Substitutions in a nanobody against a thioesterase domain

A tyrosine on a beta strand, with isoleucines and acidic residues nearby, is the landmark of this site. The target is a thioesterase domain-containing protein from Pseudomonadota, and the binder is a 115-residue nanobody. All structures and binding effects here are computed, and none has been checked experimentally.

Target: MSERFFEAIAAGKLPPPECAKTLGLEIIAYDLDAHTVELGFDGKPEFANPIGIVQGGFLSAMLDDCMGLASATMMNVGEFAPTLALNVQFHRPAKIGKLKGFGRVTMRGKEIFHLAGELFQDDKLVATANATSLFRKIAL

Starting nanobody: EVQLVESGGGLVQTGDSLRLSCAASGSTIVIVTMAWFRQAPGKQRELVARVTWGDSTEYADFAKVRFTISRDTAKQTVYLQMSSLRPEDTAVYYCAVYLLRRTYWGQGTQVTVSS

Predicted starting complex, target first:
Amino acid sequence: MSERFFEAIAAGKLPPPECAKTLGLEIIAYDLDAHTVELGFDGKPEFANPIGIVQGGFLSAMLDDCMGLASATMMNVGEFAPTLALNVQFHRPAKIGKLKGFGRVTMRGKEIFHLAGELFQDDKLVATANATSLFRKIAL
Amino acid sequence: EVQLVESGGGLVQTGDSLRLSCAASGSTIVIVTMAWFRQAPGKQRELVARVTWGDSTEYADFAKVRFTISRDTAKQTVYLQMSSLRPEDTAVYYCAVYLLRRTYWGQGTQVTVSS
Repeated sequence: MSERFFEAIAAGKLPPPECAKTLGLEIIAYDLDAHTVELGFDGKPEFANPIGIVQGGFLSAMLDDCMGLASATMMNVGEFAPTLALNVQFHRPAKIGKLKGFGRVTMRGKEIFHLAGELFQDDKLVATANATSLFRKIAL
Repeated sequence: EVQLVESGGGLVQTGDSLRLSCAASGSTIVIVTMAWFRQAPGKQRELVARVTWGDSTEYADFAKVRFTISRDTAKQTVYLQMSSLRPEDTAVYYCAVYLLRRTYWGQGTQVTVSS
């Protein structure tokens, strides 16, 4: 019987993946009833253009993590939901520094997650996203 | 809404140890990242230590050697083990959670270190 993804995190059984190091991803909190996550990210100098604006591609990866971890509130260890479509709107430039992200499941079909994400810096909205992802189970 | 309750403060002598606790409750939200701050008289609130996913920690310079942050994930509780206490450590100690919509603070617990 597979363990729930966030139960394994709470028990200290799942180390952060390598992609979490790159984006400076931290799990701040999650809600298994609302299917939401709150994350921290690091807008590193190597992500920015010469004037210190973080490239949109890195913000998009942060939002993909927000939405991917939100889908994980409904999954067991060993289940995955690769992103099928990711649509991002950029509202404000992001500077080098910390960011906060929010992800939620907006709807779950049998095989498809519908997801939303928001990214903030200094309490101001920087970007929003929606995504679809395909639920997959890996035989263990 | 999240509620944070600190305990374990008190009056101790220079060189003593003390263990603070902070329990989170009152919400369906599960807290993963938790921090300790302190505020000495006449000073601004400052980070002491922070713990997050994978038991990764961050310490202020003054805390790196003498203090240890830890957590009990099942109890939603964070701890601060303080060793070799000095009069300069006298402060109100707060636990904090930085959620997107707001920062939650406990009521604080007083630590007083006499000479």

Numbering runs sequentially along each chain, with no antibody scheme, and residues are the binder's unless marked as the target's. Each round starts from the parent sequence, meaning the best design so far.

1. Trp53 to Pro replaces a CDR2 residue that lies against target Ile9, Pro16, Pro17, Leu25 and Ile27 and hydrogen-bonds to the backbone of target Leu14. Were the binder to take this on, the predicted result would be a large loss of binding. No reliable pose emerges, probably because proline cannot cover this hydrophobic patch and also constrains the loop.

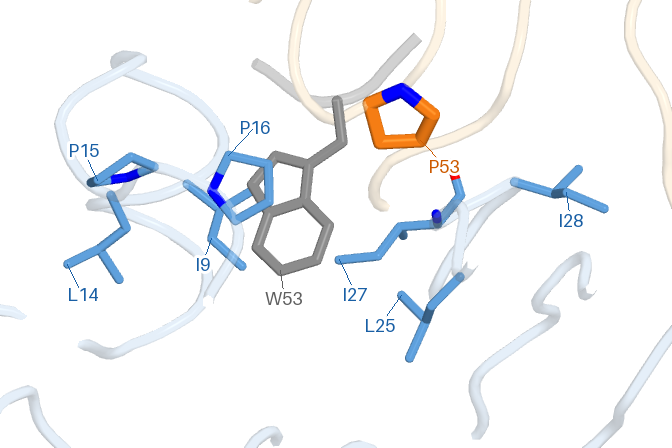
Trp53 to Pro on the parent's pose near target Ile9, Pro16 and Ile27, with the old side chain gray, the new one orange and target residues blue. These views use one predicted model apiece and draw its polar contacts as dashes; only those that persist from model to model count as bonds in the text.

2. Arg50 to Ser changes a CDR2 residue that forms a salt bridge with target Glu26 but sits near the like-charged target Lys98. According to the model, binding decreases. Ser50 makes no steady contact, and although Thr33 picks up a hydrogen bond to target Glu26, that seems a poor trade for the charge pair.

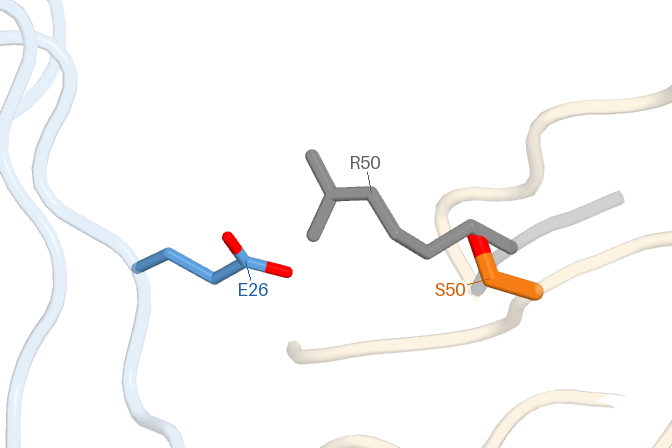
Arg50 to Ser beside target Glu26.

3. Thr52 to Asp comes with Tyr98 to Leu. Thr52 rests on target Glu26, while Tyr98, in CDR3, grazes target Ile28 and Lys100. The predicted consequence for binding is a large loss. The pose shifts, and CDR1 loses contacts with target Asp31 and Asp33. Repulsion between Asp52 and target Glu26 is plausible, but neither substitution is tested alone.

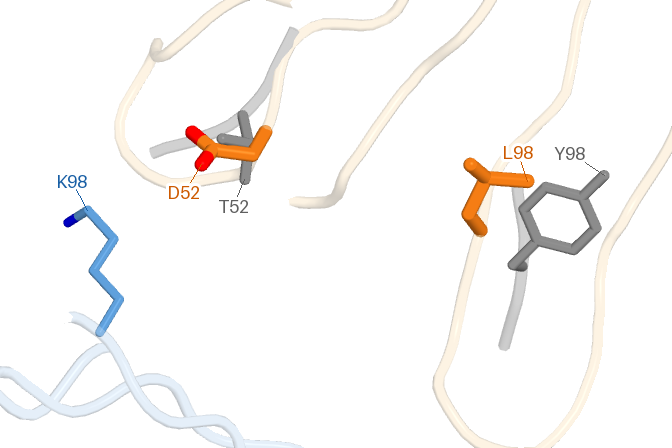
Thr52 to Asp and Tyr98 to Leu with target Lys98, the old binder laid onto the new pose.

4. Tyr98 to Asp puts an acid where the ring only skims target Ile28 and Lys100. Incorporating it is expected to boost affinity, and it joins the parent sequence. Asp98 forms a salt bridge with target Lys100, which likely turns a marginal contact into a useful attraction.

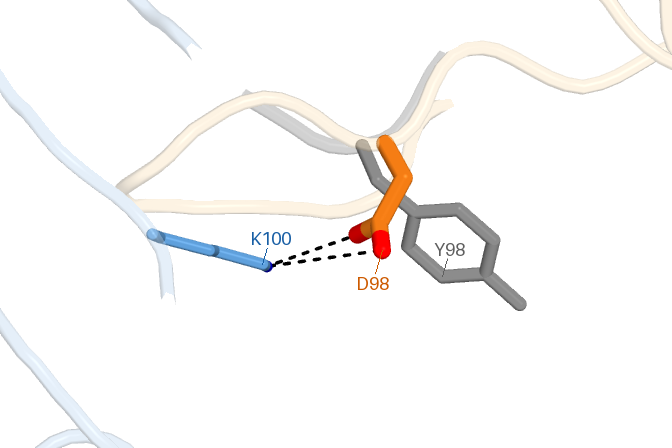
Tyr98 to Asp beside target Lys100.

5. Val32 to Leu enlarges a CDR1 residue that touches target Ile27 and Tyr30 and pairs backbones with target Ile28. The resulting binder is predicted to be comparable to the parent sequence, which stays unchanged. Leu32 also reaches target Ala10, but Trp53 loses some contacts, possibly offsetting that.

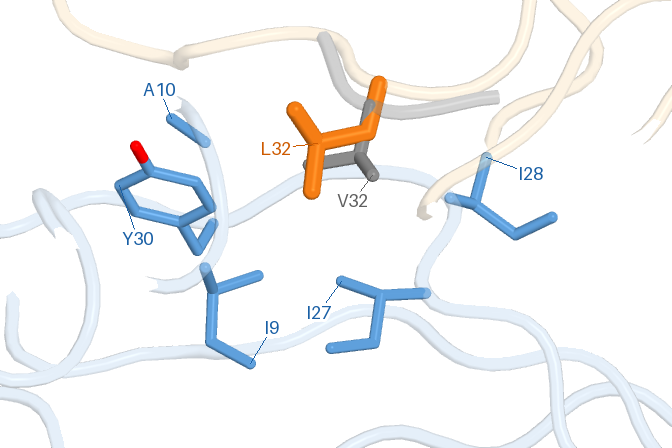
Val32 to Leu among target Ala10, Ile27 and Tyr30.

6. Ile29 to Val trims a CDR1 side chain resting on target Asp31. Here's what that does in the model: affinity stays about the same, so Ile29 remains. Valine keeps the contact and adds target Ala29, suggesting that the extra carbon matters little.

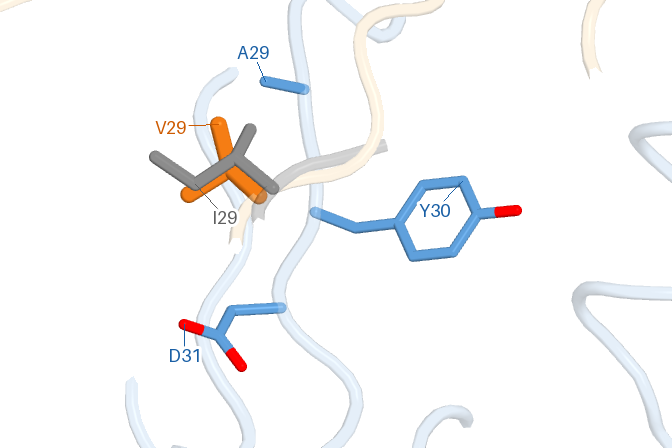
Ile29 to Val near target Ala29 and Asp31.

7. Gly54 to Asp accompanies Leu100 to Ile. Gly54 brushes target Pro16, while Leu100, in CDR3, lies on target Lys100, Phe102 and Phe120 and makes a backbone hydrogen bond to target Glu38. With both, predicted binding would improve, so both are carried forward. Ile100 adds packing against target Glu38 and Gly101, whereas Asp54 remains peripheral. A closer fit at position 100 may be responsible, though it is not isolated.

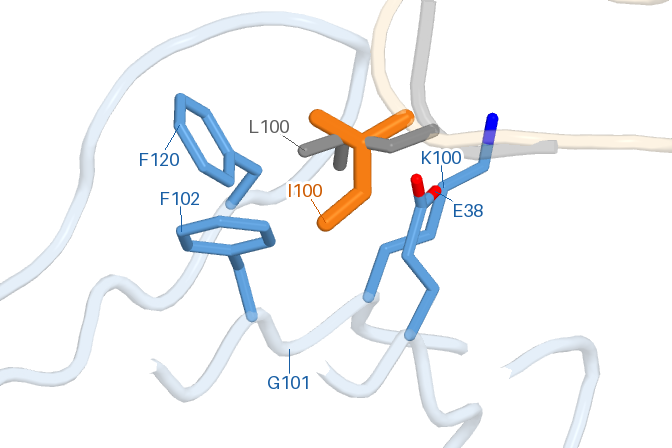
Leu100 to Ile against target Glu38, Gly101, Phe102 and Phe120.

8. Leu99 to Thr alters a CDR3 residue that leans on target Glu38 and hydrogen-bonds through its backbone to target Lys100. The model indicates decreased binding. The hydrogen bond survives, but the packing goes, as does that of Val32 and Thr33 on target Ile28. Threonine is probably too short to fill the space.

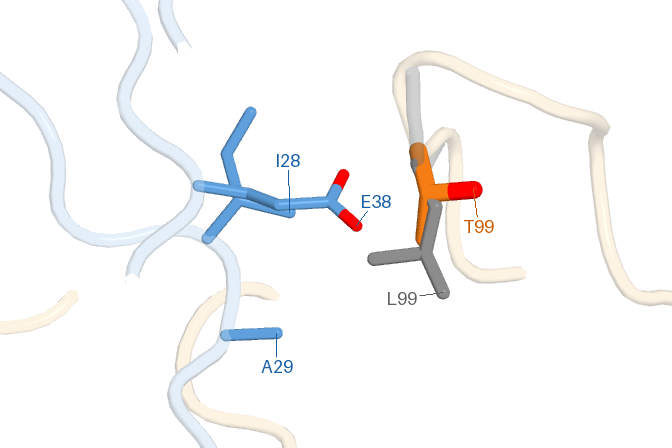
Leu99 to Thr near target Ile28 and Glu38.

9. Ile100 to Ser shrinks the side chain covering target Glu38, Lys100, Gly101, Phe102 and Phe120. Its computed consequence for binding is essentially no difference, and Ile100 stays. Serine adds a hydrogen bond to target Glu38, and Arg101 gains a salt bridge with target Glu118. These polar contacts apparently make up for reduced packing.

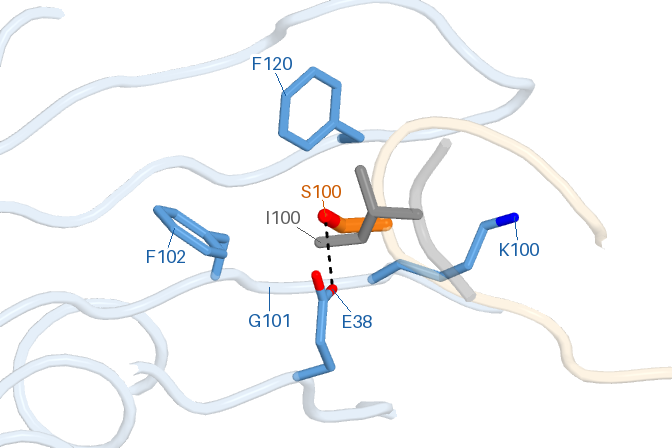
Ile100 to Ser near target Glu38, Phe102 and Phe120.

10. Thr33 to Arg is paired with Asp55 to Met. Thr33 hydrogen-bonds to the backbone of target Ile27 and Ile28, and Asp55 has no steady contact. Incorporating the pair is predicted to reduce affinity. Arg33 forms a salt bridge with target Glu26 while Arg50 loses its own, so the arginines may compete for one acid. Met55 finds no steady partner.

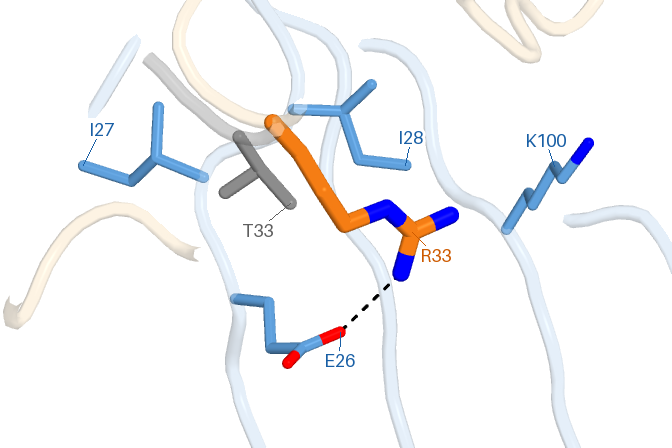
Thr33 to Arg near target Glu26, Ile27 and Ile28.

11. Val32 to Leu, Ile100 to Ser and Thr103 to His arrive together. Val32 touches target Ile27, Ile28 and Tyr30, Ile100 covers the patch around target Phe102, and Thr103 has no steady contact. This binder is predicted to be stronger than the parent sequence and replaces it. Leu32 reaches target Ala10, Ser100 and Arg101 regain their polar contacts from round 9, and His103 hydrogen-bonds to target Asp123. The first two substitutions are roughly neutral singly, which points to histidine, although the combination may matter.

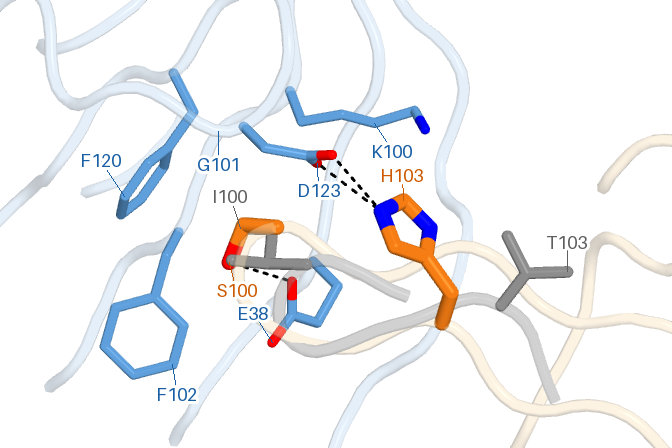
Ile100 to Ser and Thr103 to His with target Glu38, Phe120 and Asp123.

12. Thr28 to Phe and Leu32 to Phe put two rings into CDR1. Thr28 hydrogen-bonds to target Asp31 and touches target Asp33, while Leu32 nestles among target Ala10, Ile27 and Tyr30. Here's what they do: predicted affinity drops sharply. The binder cannot be placed with confidence, perhaps reflecting crowding and the missing threonine hydroxyl.

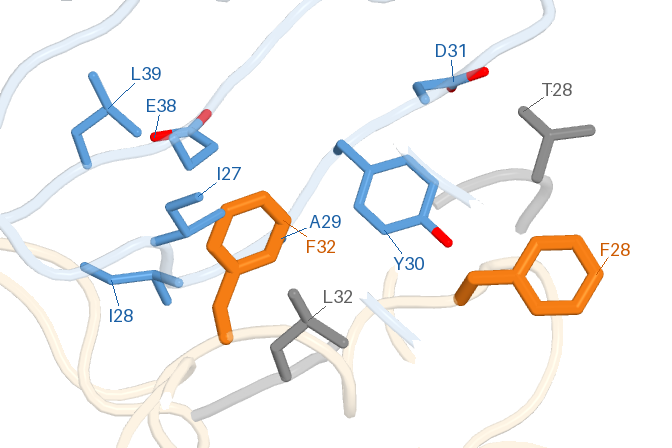
Thr28 to Phe and Leu32 to Phe on the parent's pose near target Ile27, Tyr30 and Asp31.

13. Val30 to Trp and Leu32 to Ser change two residues that touch target Tyr30 and pair with the target strand's backbone. Were the binder to adopt both, modelled binding would fall steeply. No dependable pose results. Added bulk at one position and lost hydrophobic contact at the other could each unsettle the pairing.

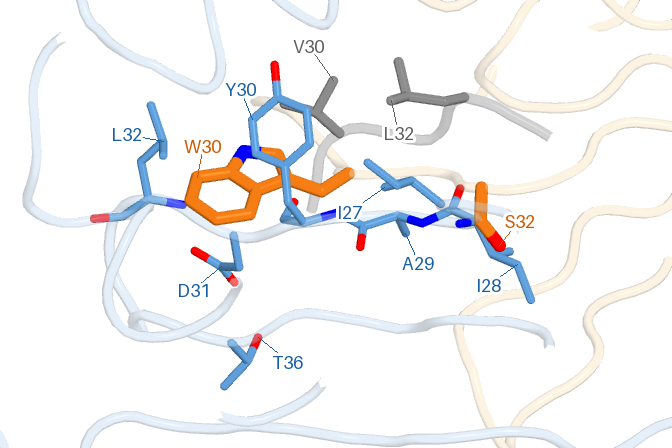
Val30 to Trp and Leu32 to Ser on the parent's pose near target Ile27, Ile28 and Tyr30.

14. Thr33 to Ser and Leu99 to Pro replace residues resting on target Ile28 and Glu38, respectively. According to the model, binding decreases greatly. Ser33 keeps threonine's contacts and adds target Glu26, but Pro99 hardly reaches the target, and His103 loses its hydrogen bond. Distortion of CDR3 by proline seems the likelier cause, though this pair cannot prove it.

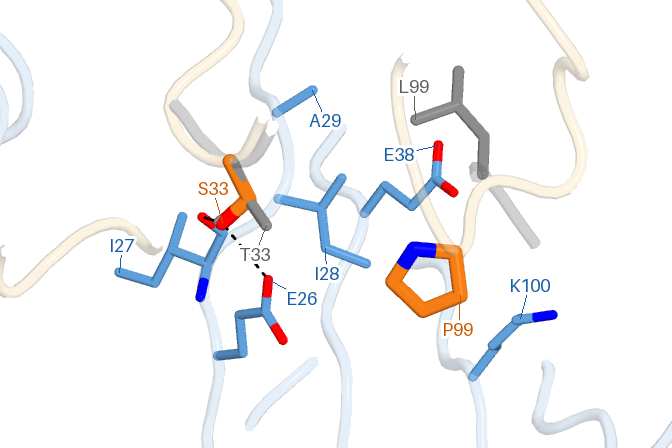
Thr33 to Ser and Leu99 to Pro near target Glu26, Ile28 and Glu38.

15. Ile29 to Thr comes with Ser100 to Gln. Ile29 touches target Asp31, while Ser100 hydrogen-bonds to target Glu38 and touches target Phe120. The predicted consequence for complex formation is a large loss. Thr29 gains hydrogen bonds to target Asp31, but Gln100 keeps only its backbone bond, and His103 loses its hydrogen bond. Glutamine may fit poorly where leucine, isoleucine and serine are all accommodated, although Thr29 could contribute.

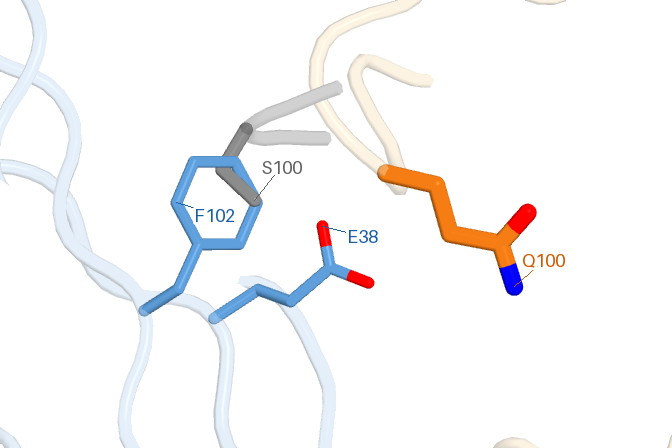
Ser100 to Gln near target Glu38 and Phe102, the old binder laid onto the new pose.

16. Thr28 to Met and Asp98 to Leu exchange two polar residues for hydrophobic ones. Thr28 hydrogen-bonds to target Asp31, and Asp98 now only grazes target Ile28 and Lys100. Incorporating both is expected to reduce affinity greatly. Positions 28 and 103 lose their hydrogen bonds, though Leu98 gains a backbone one to target Lys100. Lost attraction to that lysine may also count.

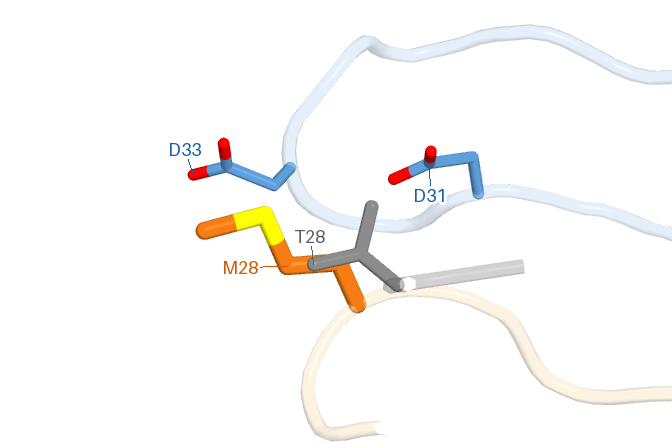
Thr28 to Met beside target Asp31 and Asp33.

17. Trp53 to Ser and Arg101 to Val shorten two side chains. Trp53 covers target Ile9, Pro16, Glu26 and Ile27, while Arg101 pairs with target Glu118 and lies on target Phe120. Here's the modelled effect: affinity is lower. Ser53 contacts only target Ile27, and Val101 only target Phe120. Reduced hydrophobic coverage and the missing salt bridge may both contribute.

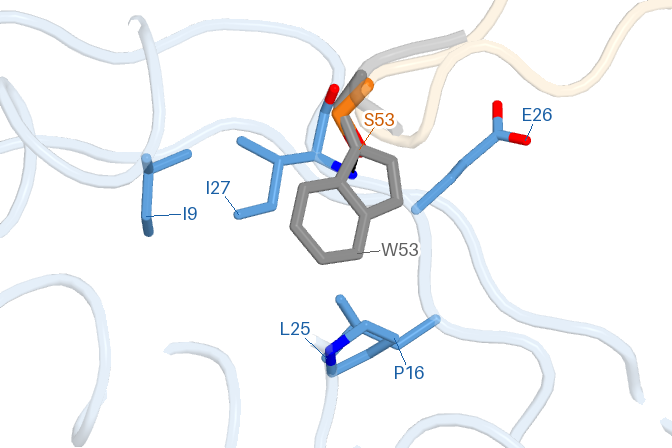
Trp53 to Ser near target Ile9, Pro16 and Ile27.

18. Leu99 to Ile moves the branch point of the side chain lying against target Glu38. Were the binder to take it on, a large loss of binding would be expected. Ile99 keeps that contact, but Ser100 leaves target Phe120 and Arg101 loses its salt bridge. Branching next to the backbone, which threonine shares, may not suit this part of the loop.

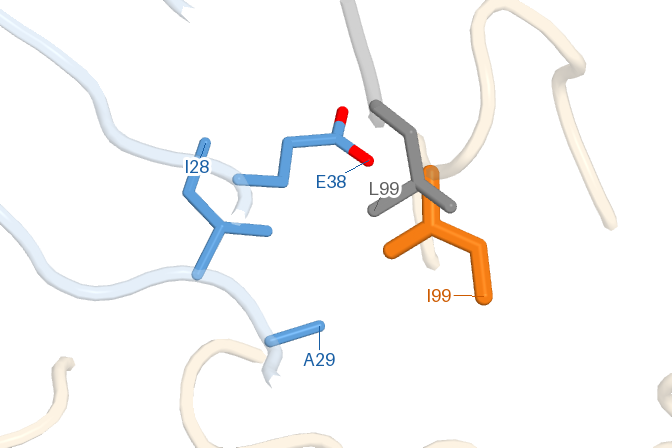
Leu99 to Ile near target Ile28, Ala29 and Glu38.

The best design comes from round 11 and is predicted to bind far better than the start, with a confidently modelled interface. It carries Val32 to Leu, Gly54 to Asp, Tyr98 to Asp, Leu100 to Ser and Thr103 to His.

Final nanobody: EVQLVESGGGLVQTGDSLRLSCAASGSTIVILTMAWFRQAPGKQRELVARVTWDDSTEYADFAKVRFTISRDTAKQTVYLQMSSLRPEDTAVYYCAVDLSRRHYWGQGTQVTVSS

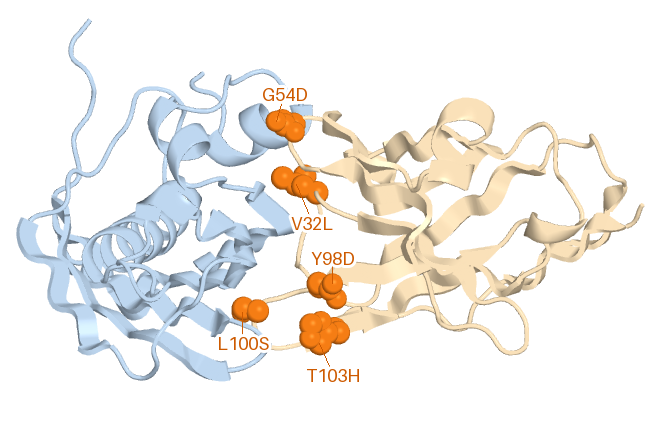
The final complex, with the target pale blue, the binder pale orange and side chains that differ from the start as orange spheres.

The predictions favor a CDR1 whose positions 30, 32 and 33 pair with the backbone of target Ile28 and Tyr30, with modest aliphatic side chains at 29, 30 and 32 and threonines at 28 and 33. In CDR2, they favor Trp53 over the hydrophobic patch and Arg50 facing target Glu26. In CDR3, they favor leucine specifically at 99, surrounded by complementary polar residues: Asp98 near target Lys100, Arg101 at target Glu118 and His103 at target Asp123. Position 100 can either pack as isoleucine or hydrogen-bond as serine.

The clearest things to avoid are proline at 53, removing Arg50 and beta-branched residues at 99. On the less certain evidence of paired substitutions, the predictions also disfavor aromatic bulk in CDR1, an acid or second arginine beside target Glu26, proline at 99 and glutamine at 100.